Biochemist: The site on this TlpA disulfide reductase family protein from Tunicatimonas is largely loop, mixing exposed hydrophobic side chains with charges and polar backbone. How does a minibinder cover the greasy parts while repaying the polar groups for the water they lose?

The target is MNYYLITIFSFSLMATACSRPDQSTEKAETEVSEAEVAEAATSAEIDVSSIELTDLEGNTISWESLRGKKVFLNFWATWCKPCIVEMPSMQQASEQLGEDYVFLAASYEELDKIKTFAGQRDFSFQFVHTKTPLENLNIYSIPTTFLINEEGELVETVIGSRPWNQSETINHLKNL

The starting binder is QNQYPPAPIYLIPPNGEPPPDFENMTEEEFLRYEKEFVKELRKRKPEPPEEVLRQFEEMREYVKRQQ

This is the structural model for those sequences.
Amino acid sequence: MNYYLITIFSFSLMATACSRPDQSTEKAETEVSEAEVAEAATSAEIDVSSIELTDLEGNTISWESLRGKKVFLNFWATWCKPCIVEMPSMQQASEQLGEDYVFLAASYEELDKIKTFAGQRDFSFQFVHTKTPLENLNIYSIPTTFLINEEGELVETVIGSRPWNQSETINHLKNL
Amino acid sequence: QNQYPPAPIYLIPPNGEPPPDFENMTEEEFLRYEKEFVKELRKRKPEPPEEVLRQFEEMREYVKRQQ
């Protein structure tokens, strides 16, 4: 009981506390500039354009083609039960957010494993493959979701399974 | 599994293989797994964040409570 609450709560704490202390480092004049450089360096450590994605036929998905839309990039694997558990709520969120969003479910696994999983499911979001090692993206656990704005910038990382279809979450995703 | 919902995240093993079944693991098996996991992490660059190691400590407590 307590471990389940702690685990669920940890994704909330990660989303709200750890990645936002940047506001407490932004103080006056030149120090603000140094804090902004530190913030930009932290954001620039994940270069979204360096993430290699292909569709399930092996065709490259270019980040240029995604400009103008928000991108929900979810990292998962077929062996990851919490990844799979959240997928119905991801589909509901994708349907509610509409054409302003692209929902991508990325796995590093072999293409035939991803195809087999996708073929047994009827999800509307797109399953994709990545060759980019997840540790190069500072991803050590899954599910992990990158929220990317219309300019192709990573604006939020969400660690852990989430009920994406809740109205508060949908409103958050709309207002990124 | 039916009595306890799965954890909301899984650590990605350094070799990319599926993780073992923690719900039926003894503490001795978990300590052996943790030792191998940390050994493999230390071969990799960049260094894994301390947060991964803290998650192992929490998982160890979970395994202990099931003994």

Structural biologist: Every structure and binding outcome here comes from computational prediction, with nothing measured. The binder lays a loop across the site. Its Tyr10 touches the target's Trp79, Cys80 and Pro82, and its Ile12 meets Leu134 and the stretch from Ile139 to Ile142. These two binder residues also form backbone hydrogen bonds to the target's Ile142 and Tyr140, respectively. The binder's helices add contacts with Glu135 and Tyr140.

Biochemist: With the starting binder as the working design, how does P5Y + R65E fare?

Structural biologist: It is predicted to be neutral. The binder's loop residue Pro5 has no stable contact, whereas tyrosine reaches the target's Lys81 and Pro82. Position 65, in the second helix, stays off the interface. The added contact brings no net gain, so the working design stays.

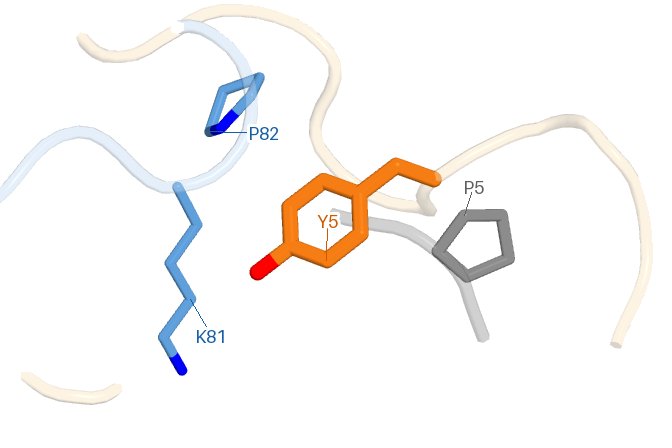
P5Y near the target's Lys81 and Pro82, old binder overlaid on the new pose, with the old side chain gray, the new one orange and target residues blue. Dashes in these pictures mark polar contacts in a single prediction; the description keeps to bonds found in a majority of the models.

Biochemist: What about P46V + P48M, in the second helix?

Structural biologist: That candidate ranks worse. Neither proline holds a steady contact, yet without them the binder cannot be placed reliably. Their rings may shape the start of the helix, though neither replacement is tested alone.

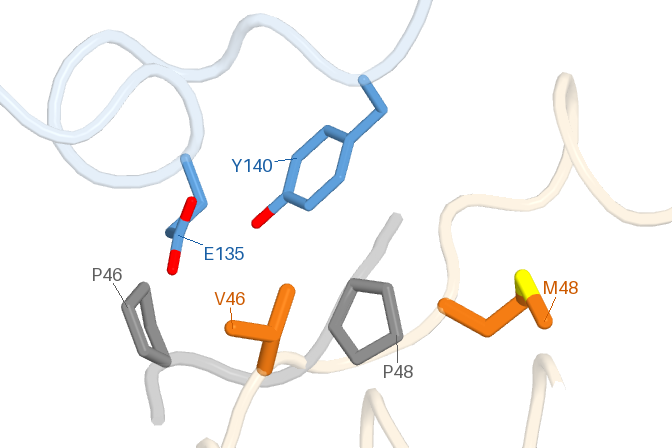
P46V + P48M overlaid on the earlier pose, with the target's Glu135 and Tyr140.

Biochemist: And R44N + Y62F?

Structural biologist: The pair is predicted to be deleterious. Arg44, in the binder's first helix, forms a salt bridge with the target's Glu135, which neutral asparagine cannot reproduce. Tyr62 has no lasting contact. The new pose is uncertain, so I cannot pin the decline on that bridge.

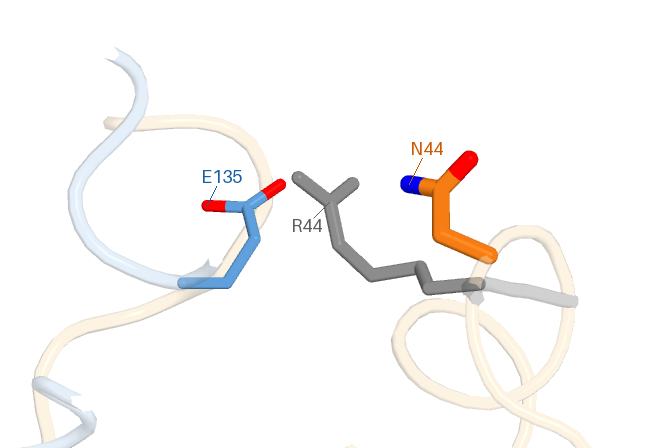
R44N overlaid on the earlier pose, with the target's Glu135.

Biochemist: How does P46L + P48Y compare?

Structural biologist: It is inferior by the score, with no dependable pose. A different pair of side chains gives a similar result, suggesting that losing a proline or adding bulk here is unfavorable.

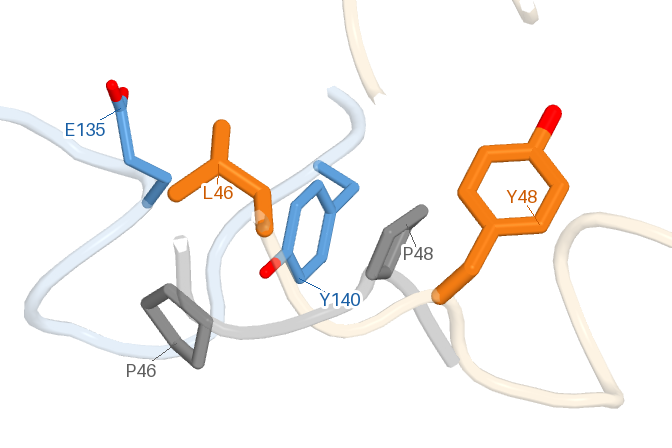
P46L + P48Y overlaid on the earlier pose, with the target's Glu135 and Tyr140.

Biochemist: What does P8F do in the loop?

Structural biologist: It ranks about the same. The binder's Pro8 only grazes the target's Pro82, while phenylalanine rests against it. The pose moves, however, and binder Gly16 loses its hydrogen bond to target Tyr108, perhaps offsetting the gain.

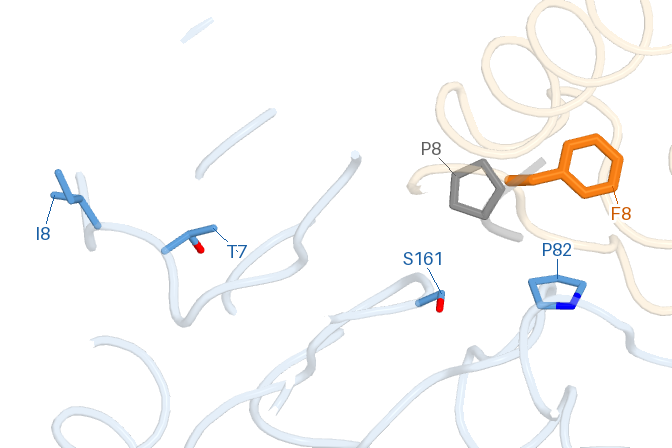
P8F with the target's Thr7, Ile8, Pro82 and Ser161.

Biochemist: Suppose we take L11Q + P48N.

Structural biologist: This is predicted to be damaging. The binder's Leu11 lies against the target's Tyr140, and polar glutamine may be a poorer partner for that ring. But Pro48 changes too, and the binder's placement is too uncertain to separate their effects.

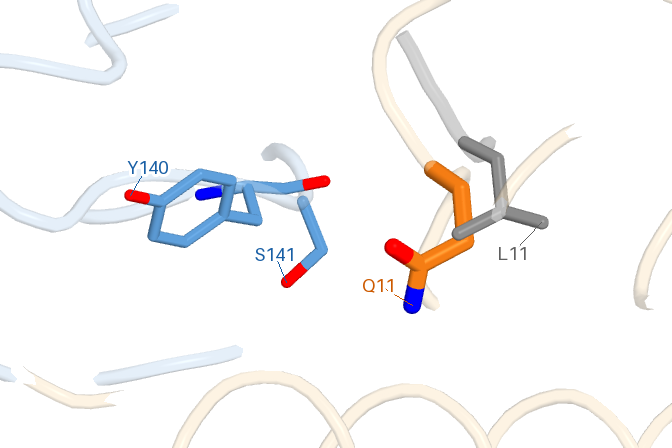
L11Q with the target's Tyr140 and Ser141.

Biochemist: Where does I9L + E51M land?

Structural biologist: It is predicted to be tolerated, without improvement. The binder's Ile9 touches the target's Ser141, Ile159 and Gly160, while leucine keeps only Ile159. In the second helix, Met51 reaches target Tyr140, where glutamate had no stable contact. The Gly16 hydrogen bond goes, and gains and losses may cancel.

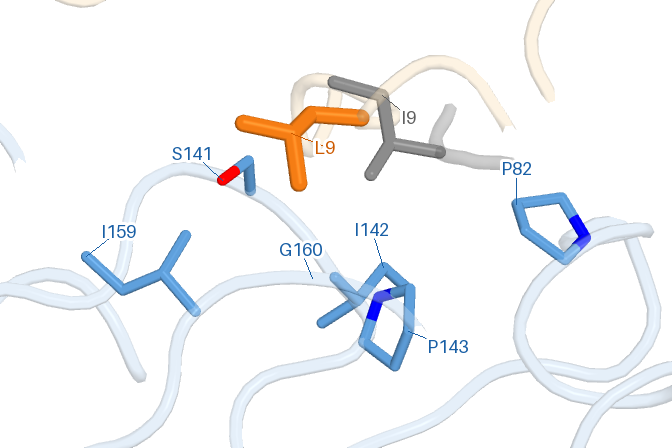
I9L with the target's Pro82, Ser141, Ile142, Pro143, Ile159 and Gly160.

Biochemist: What happens with I12W + P49L?

Structural biologist: The candidate ranks worse, and no convincing pose emerges. The binder's Ile12 nestles among the target's Leu134, Ile139 and Ile142, where tryptophan may be too large. Replacing binder Pro49, which touches target Tyr140, could also contribute.

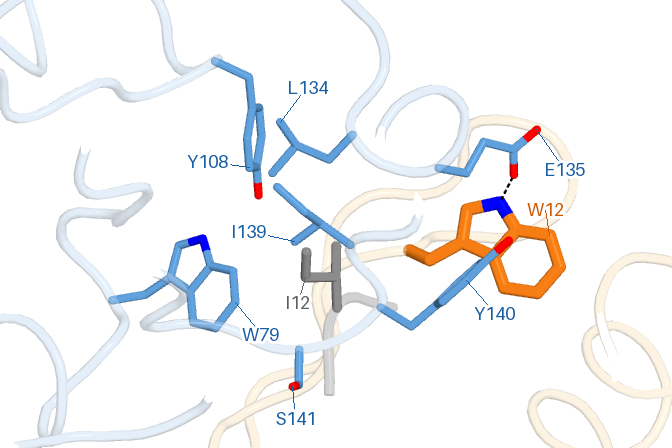
I12W with the target's Trp79, Tyr108, Leu134, Glu135, Ile139, Tyr140 and Ser141.

Biochemist: And P5R alone?

Structural biologist: It is predicted to be neutral. Like proline, arginine finds no steady partner on the target. We still have the starting binder as the working design.

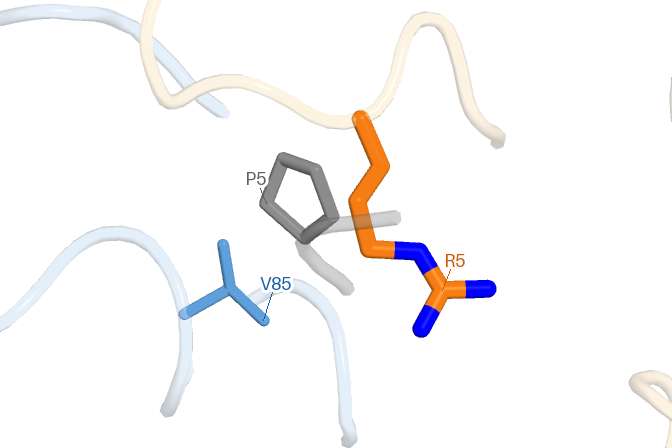
P5R near the target's Val85, old binder overlaid on the new pose.

Biochemist: How about Y4W + R44Y?

Structural biologist: It comes out level by the score. Unlike the unengaged Tyr4, the binder's Trp4 hydrogen-bonds to the target's Glu156 and touches Val158, Arg162, Trp164, Thr169 and His172. The pose shifts, engaging binder Pro5, Ala7 and Pro8 while releasing contacts at Gly16, Pro18 and Pro49. Tyr44 loses the Glu135 salt bridge, so that bridge seems dispensable in this combination.

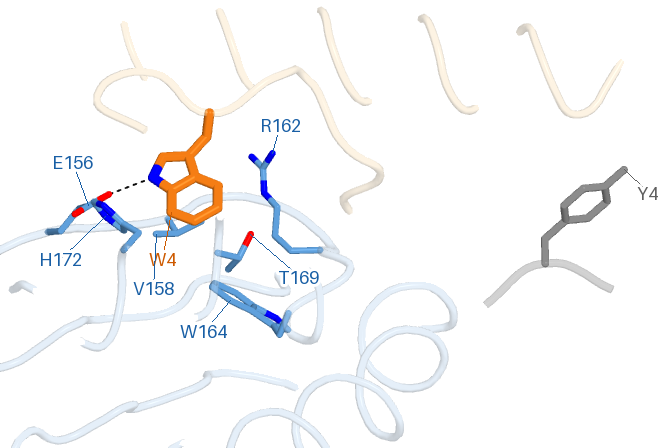
Y4W with the target's Glu156, Val158, Arg162, Trp164, Thr169 and His172, old binder overlaid on the new pose.

Biochemist: What comes of L11M + E57D?

Structural biologist: It is far superior by the score and becomes the working design. The binder's Met11 keeps leucine's contact with target Tyr140 and adds Ser141, while position 57, in the second helix, stays unengaged. The pose shifts, bringing binder Tyr4 onto target Glu156 and Val158, as Gly16 leaves Tyr108 and Pro18 leaves Trp79. Flexible methionine may let the loop settle better, but its effect is not isolated.

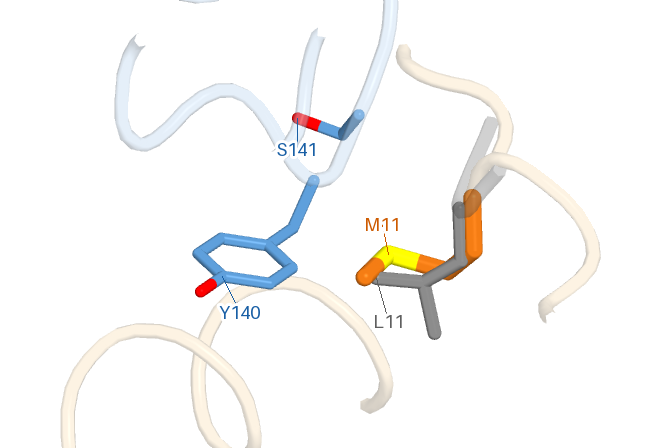
L11M with the target's Tyr140 and Ser141.

Biochemist: On that background, what about K45D + Q55I?

Structural biologist: It ranks far worse. In the working design, the binder's Lys45, between the helices, hydrogen-bonds to the target's Tyr140, and Gln55, in the second helix, to Ser141. Isoleucine's side chain cannot hydrogen-bond, and aspartate is short and reverses the charge. Either could matter, but the new pose is unreliable.

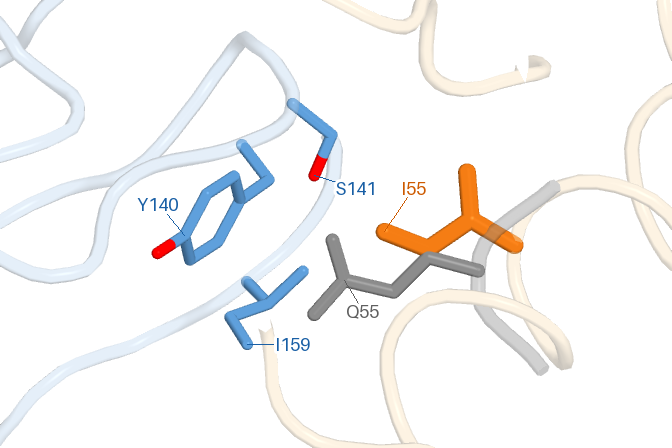
Q55I with the target's Tyr140, Ser141 and Ile159.

Biochemist: And I9L by itself?

Structural biologist: Here it is predicted to be strongly deleterious. Leucine keeps the target's Ser141 and Ile159 but loses Ile142, the pose moves, and binder Tyr4 disengages. Isoleucine's branch near the backbone probably suits this pose. The earlier tolerance may reflect the different background or the accompanying Met51.

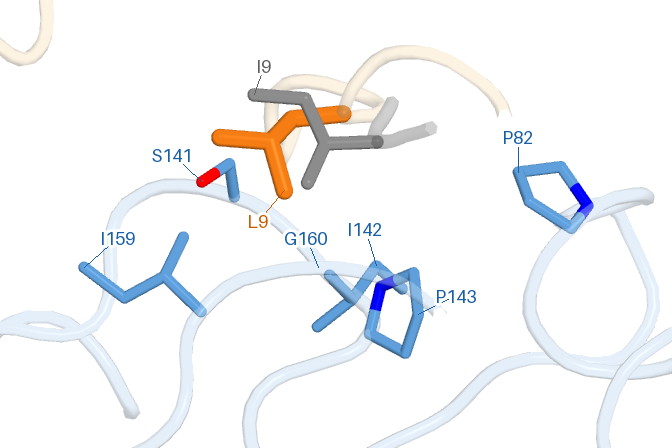
I9L with the target's Pro82, Ser141, Ile142, Pro143, Ile159 and Gly160.

Biochemist: How does E51K do?

Structural biologist: It is inferior by the score. The binder's Glu51 just brushes the target's Ile159, and lysine makes no stable contact. So small a contact change hardly explains the result, though the charge reversal might.

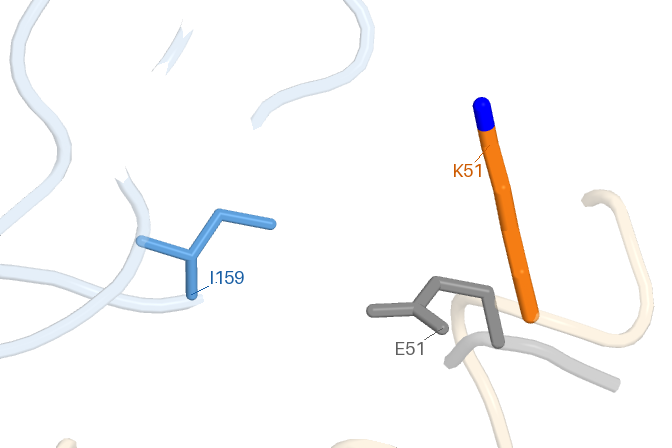
E51K with the target's Ile159.

Biochemist: What about P49V?

Structural biologist: It is predicted to be beneficial, and we carry it forward. Neither side chain steadily touches the target in this pose. However, binder Lys45 gains hydrogen bonds to the target's Asn138 and the backbone of Glu135, while Tyr4 loses its contacts. I infer an indirect effect, with the start of the helix adjusting to position Lys45.

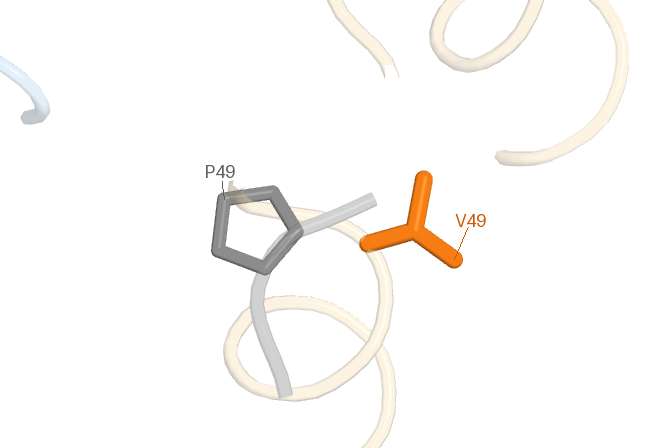
P49V, old binder overlaid on the new pose, with no target residue close enough to draw.

Biochemist: And I12F + N24D?

Structural biologist: That is predicted to be severely damaging. The binder's Phe12 retains the backbone bond to target Tyr140 and contacts with Tyr108 and Leu134. It gains Trp79 but stops packing against Ile139 through Ile142, and the pose shifts. Loop position 24 is unengaged either way. As with tryptophan, an oversized ring is the likely cause, though neither is tested alone.

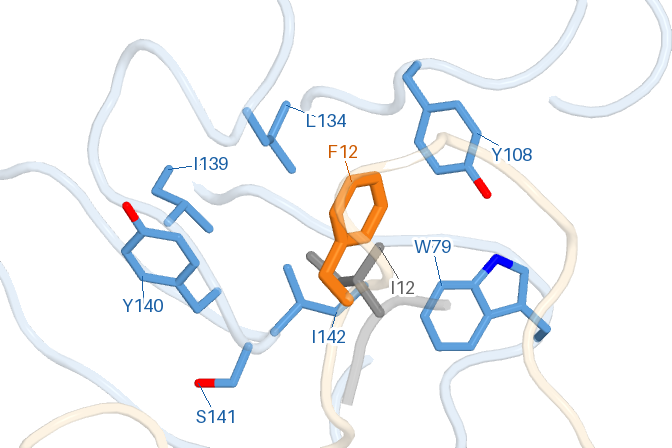
I12F with the target's Trp79, Tyr108, Leu134, Ile139, Tyr140, Ser141 and Ile142.

Biochemist: How does P8A + P48A fare?

Structural biologist: It is predicted to be advantageous and becomes the working design. The binder's Ala8 keeps the backbone hydrogen bond to target Ser161, with less packing, and Ala48 touches Tyr140 as proline does in this background. Binder Lys45 now also leans on Glu135, while Leu41 leaves Tyr140. Small side chains may ease the fit, but the credit cannot be divided.

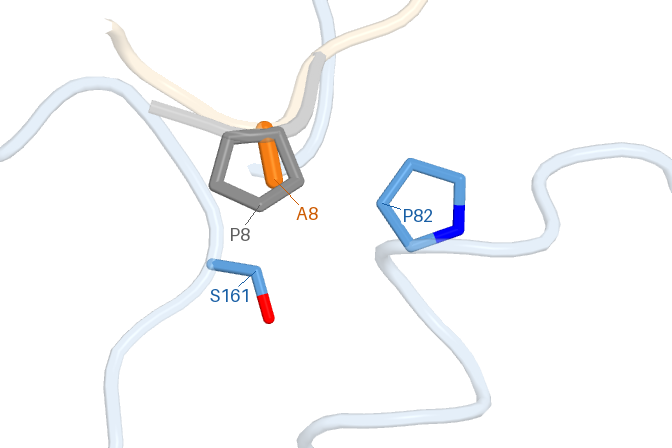
P8A with the target's Pro82 and Ser161.

Biochemist: Which design is best overall?

Structural biologist: This one, carrying P8A + L11M + P48A + P49V + E57D. It ranks far better than the start, with a confidently predicted interface.

Its sequence is QNQYPPAAIYMIPPNGEPPPDFENMTEEEFLRYEKEFVKELRKRKPEAVEEVLRQFDEMREYVKRQQ

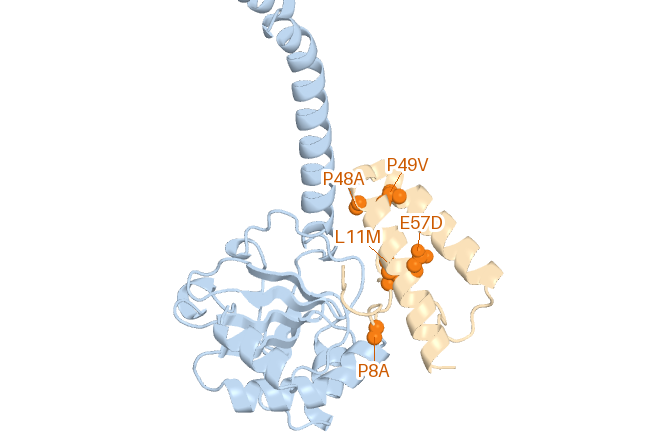
The final complex, with the target pale blue, the binder pale orange and side chains that differ from the start as orange spheres.

Biochemist: So what does this target want from a binder?

Structural biologist: The predictions favor an extended loop whose positions 8, 10 and 12 pair their backbone with the target's Ser161, Ile142 and Tyr140. That loop does best with isoleucine at 9 and 12, and with flexible, nonpolar Met11 against Tyr140. Binder Tyr10, Pro13 and Pro19 cover the target's Trp79, although they are never varied.

Around that core, the predictions favor hydrogen-bonding side chains: binder Lys45 for the target's Glu135, Asn138 and Tyr140, and Gln55 for Ser141. Small, nonpolar Ala48 and Val52 meet Tyr140, with Val49 probably helping indirectly. The binder's Arg44 and Glu23 form salt bridges to the target's Glu135 and Lys81, though neither is shown to be essential.

The predictions argue against leucine at 9 in this pose and lysine at 51. From paired replacements only, they also discourage aromatics at 12, glutamine at 11, added bulk at 46 and 48, and giving up Lys45 and Gln55 together. Extra aromatic contacts at 4, 5 or 8 bring no net predicted gain in these candidates.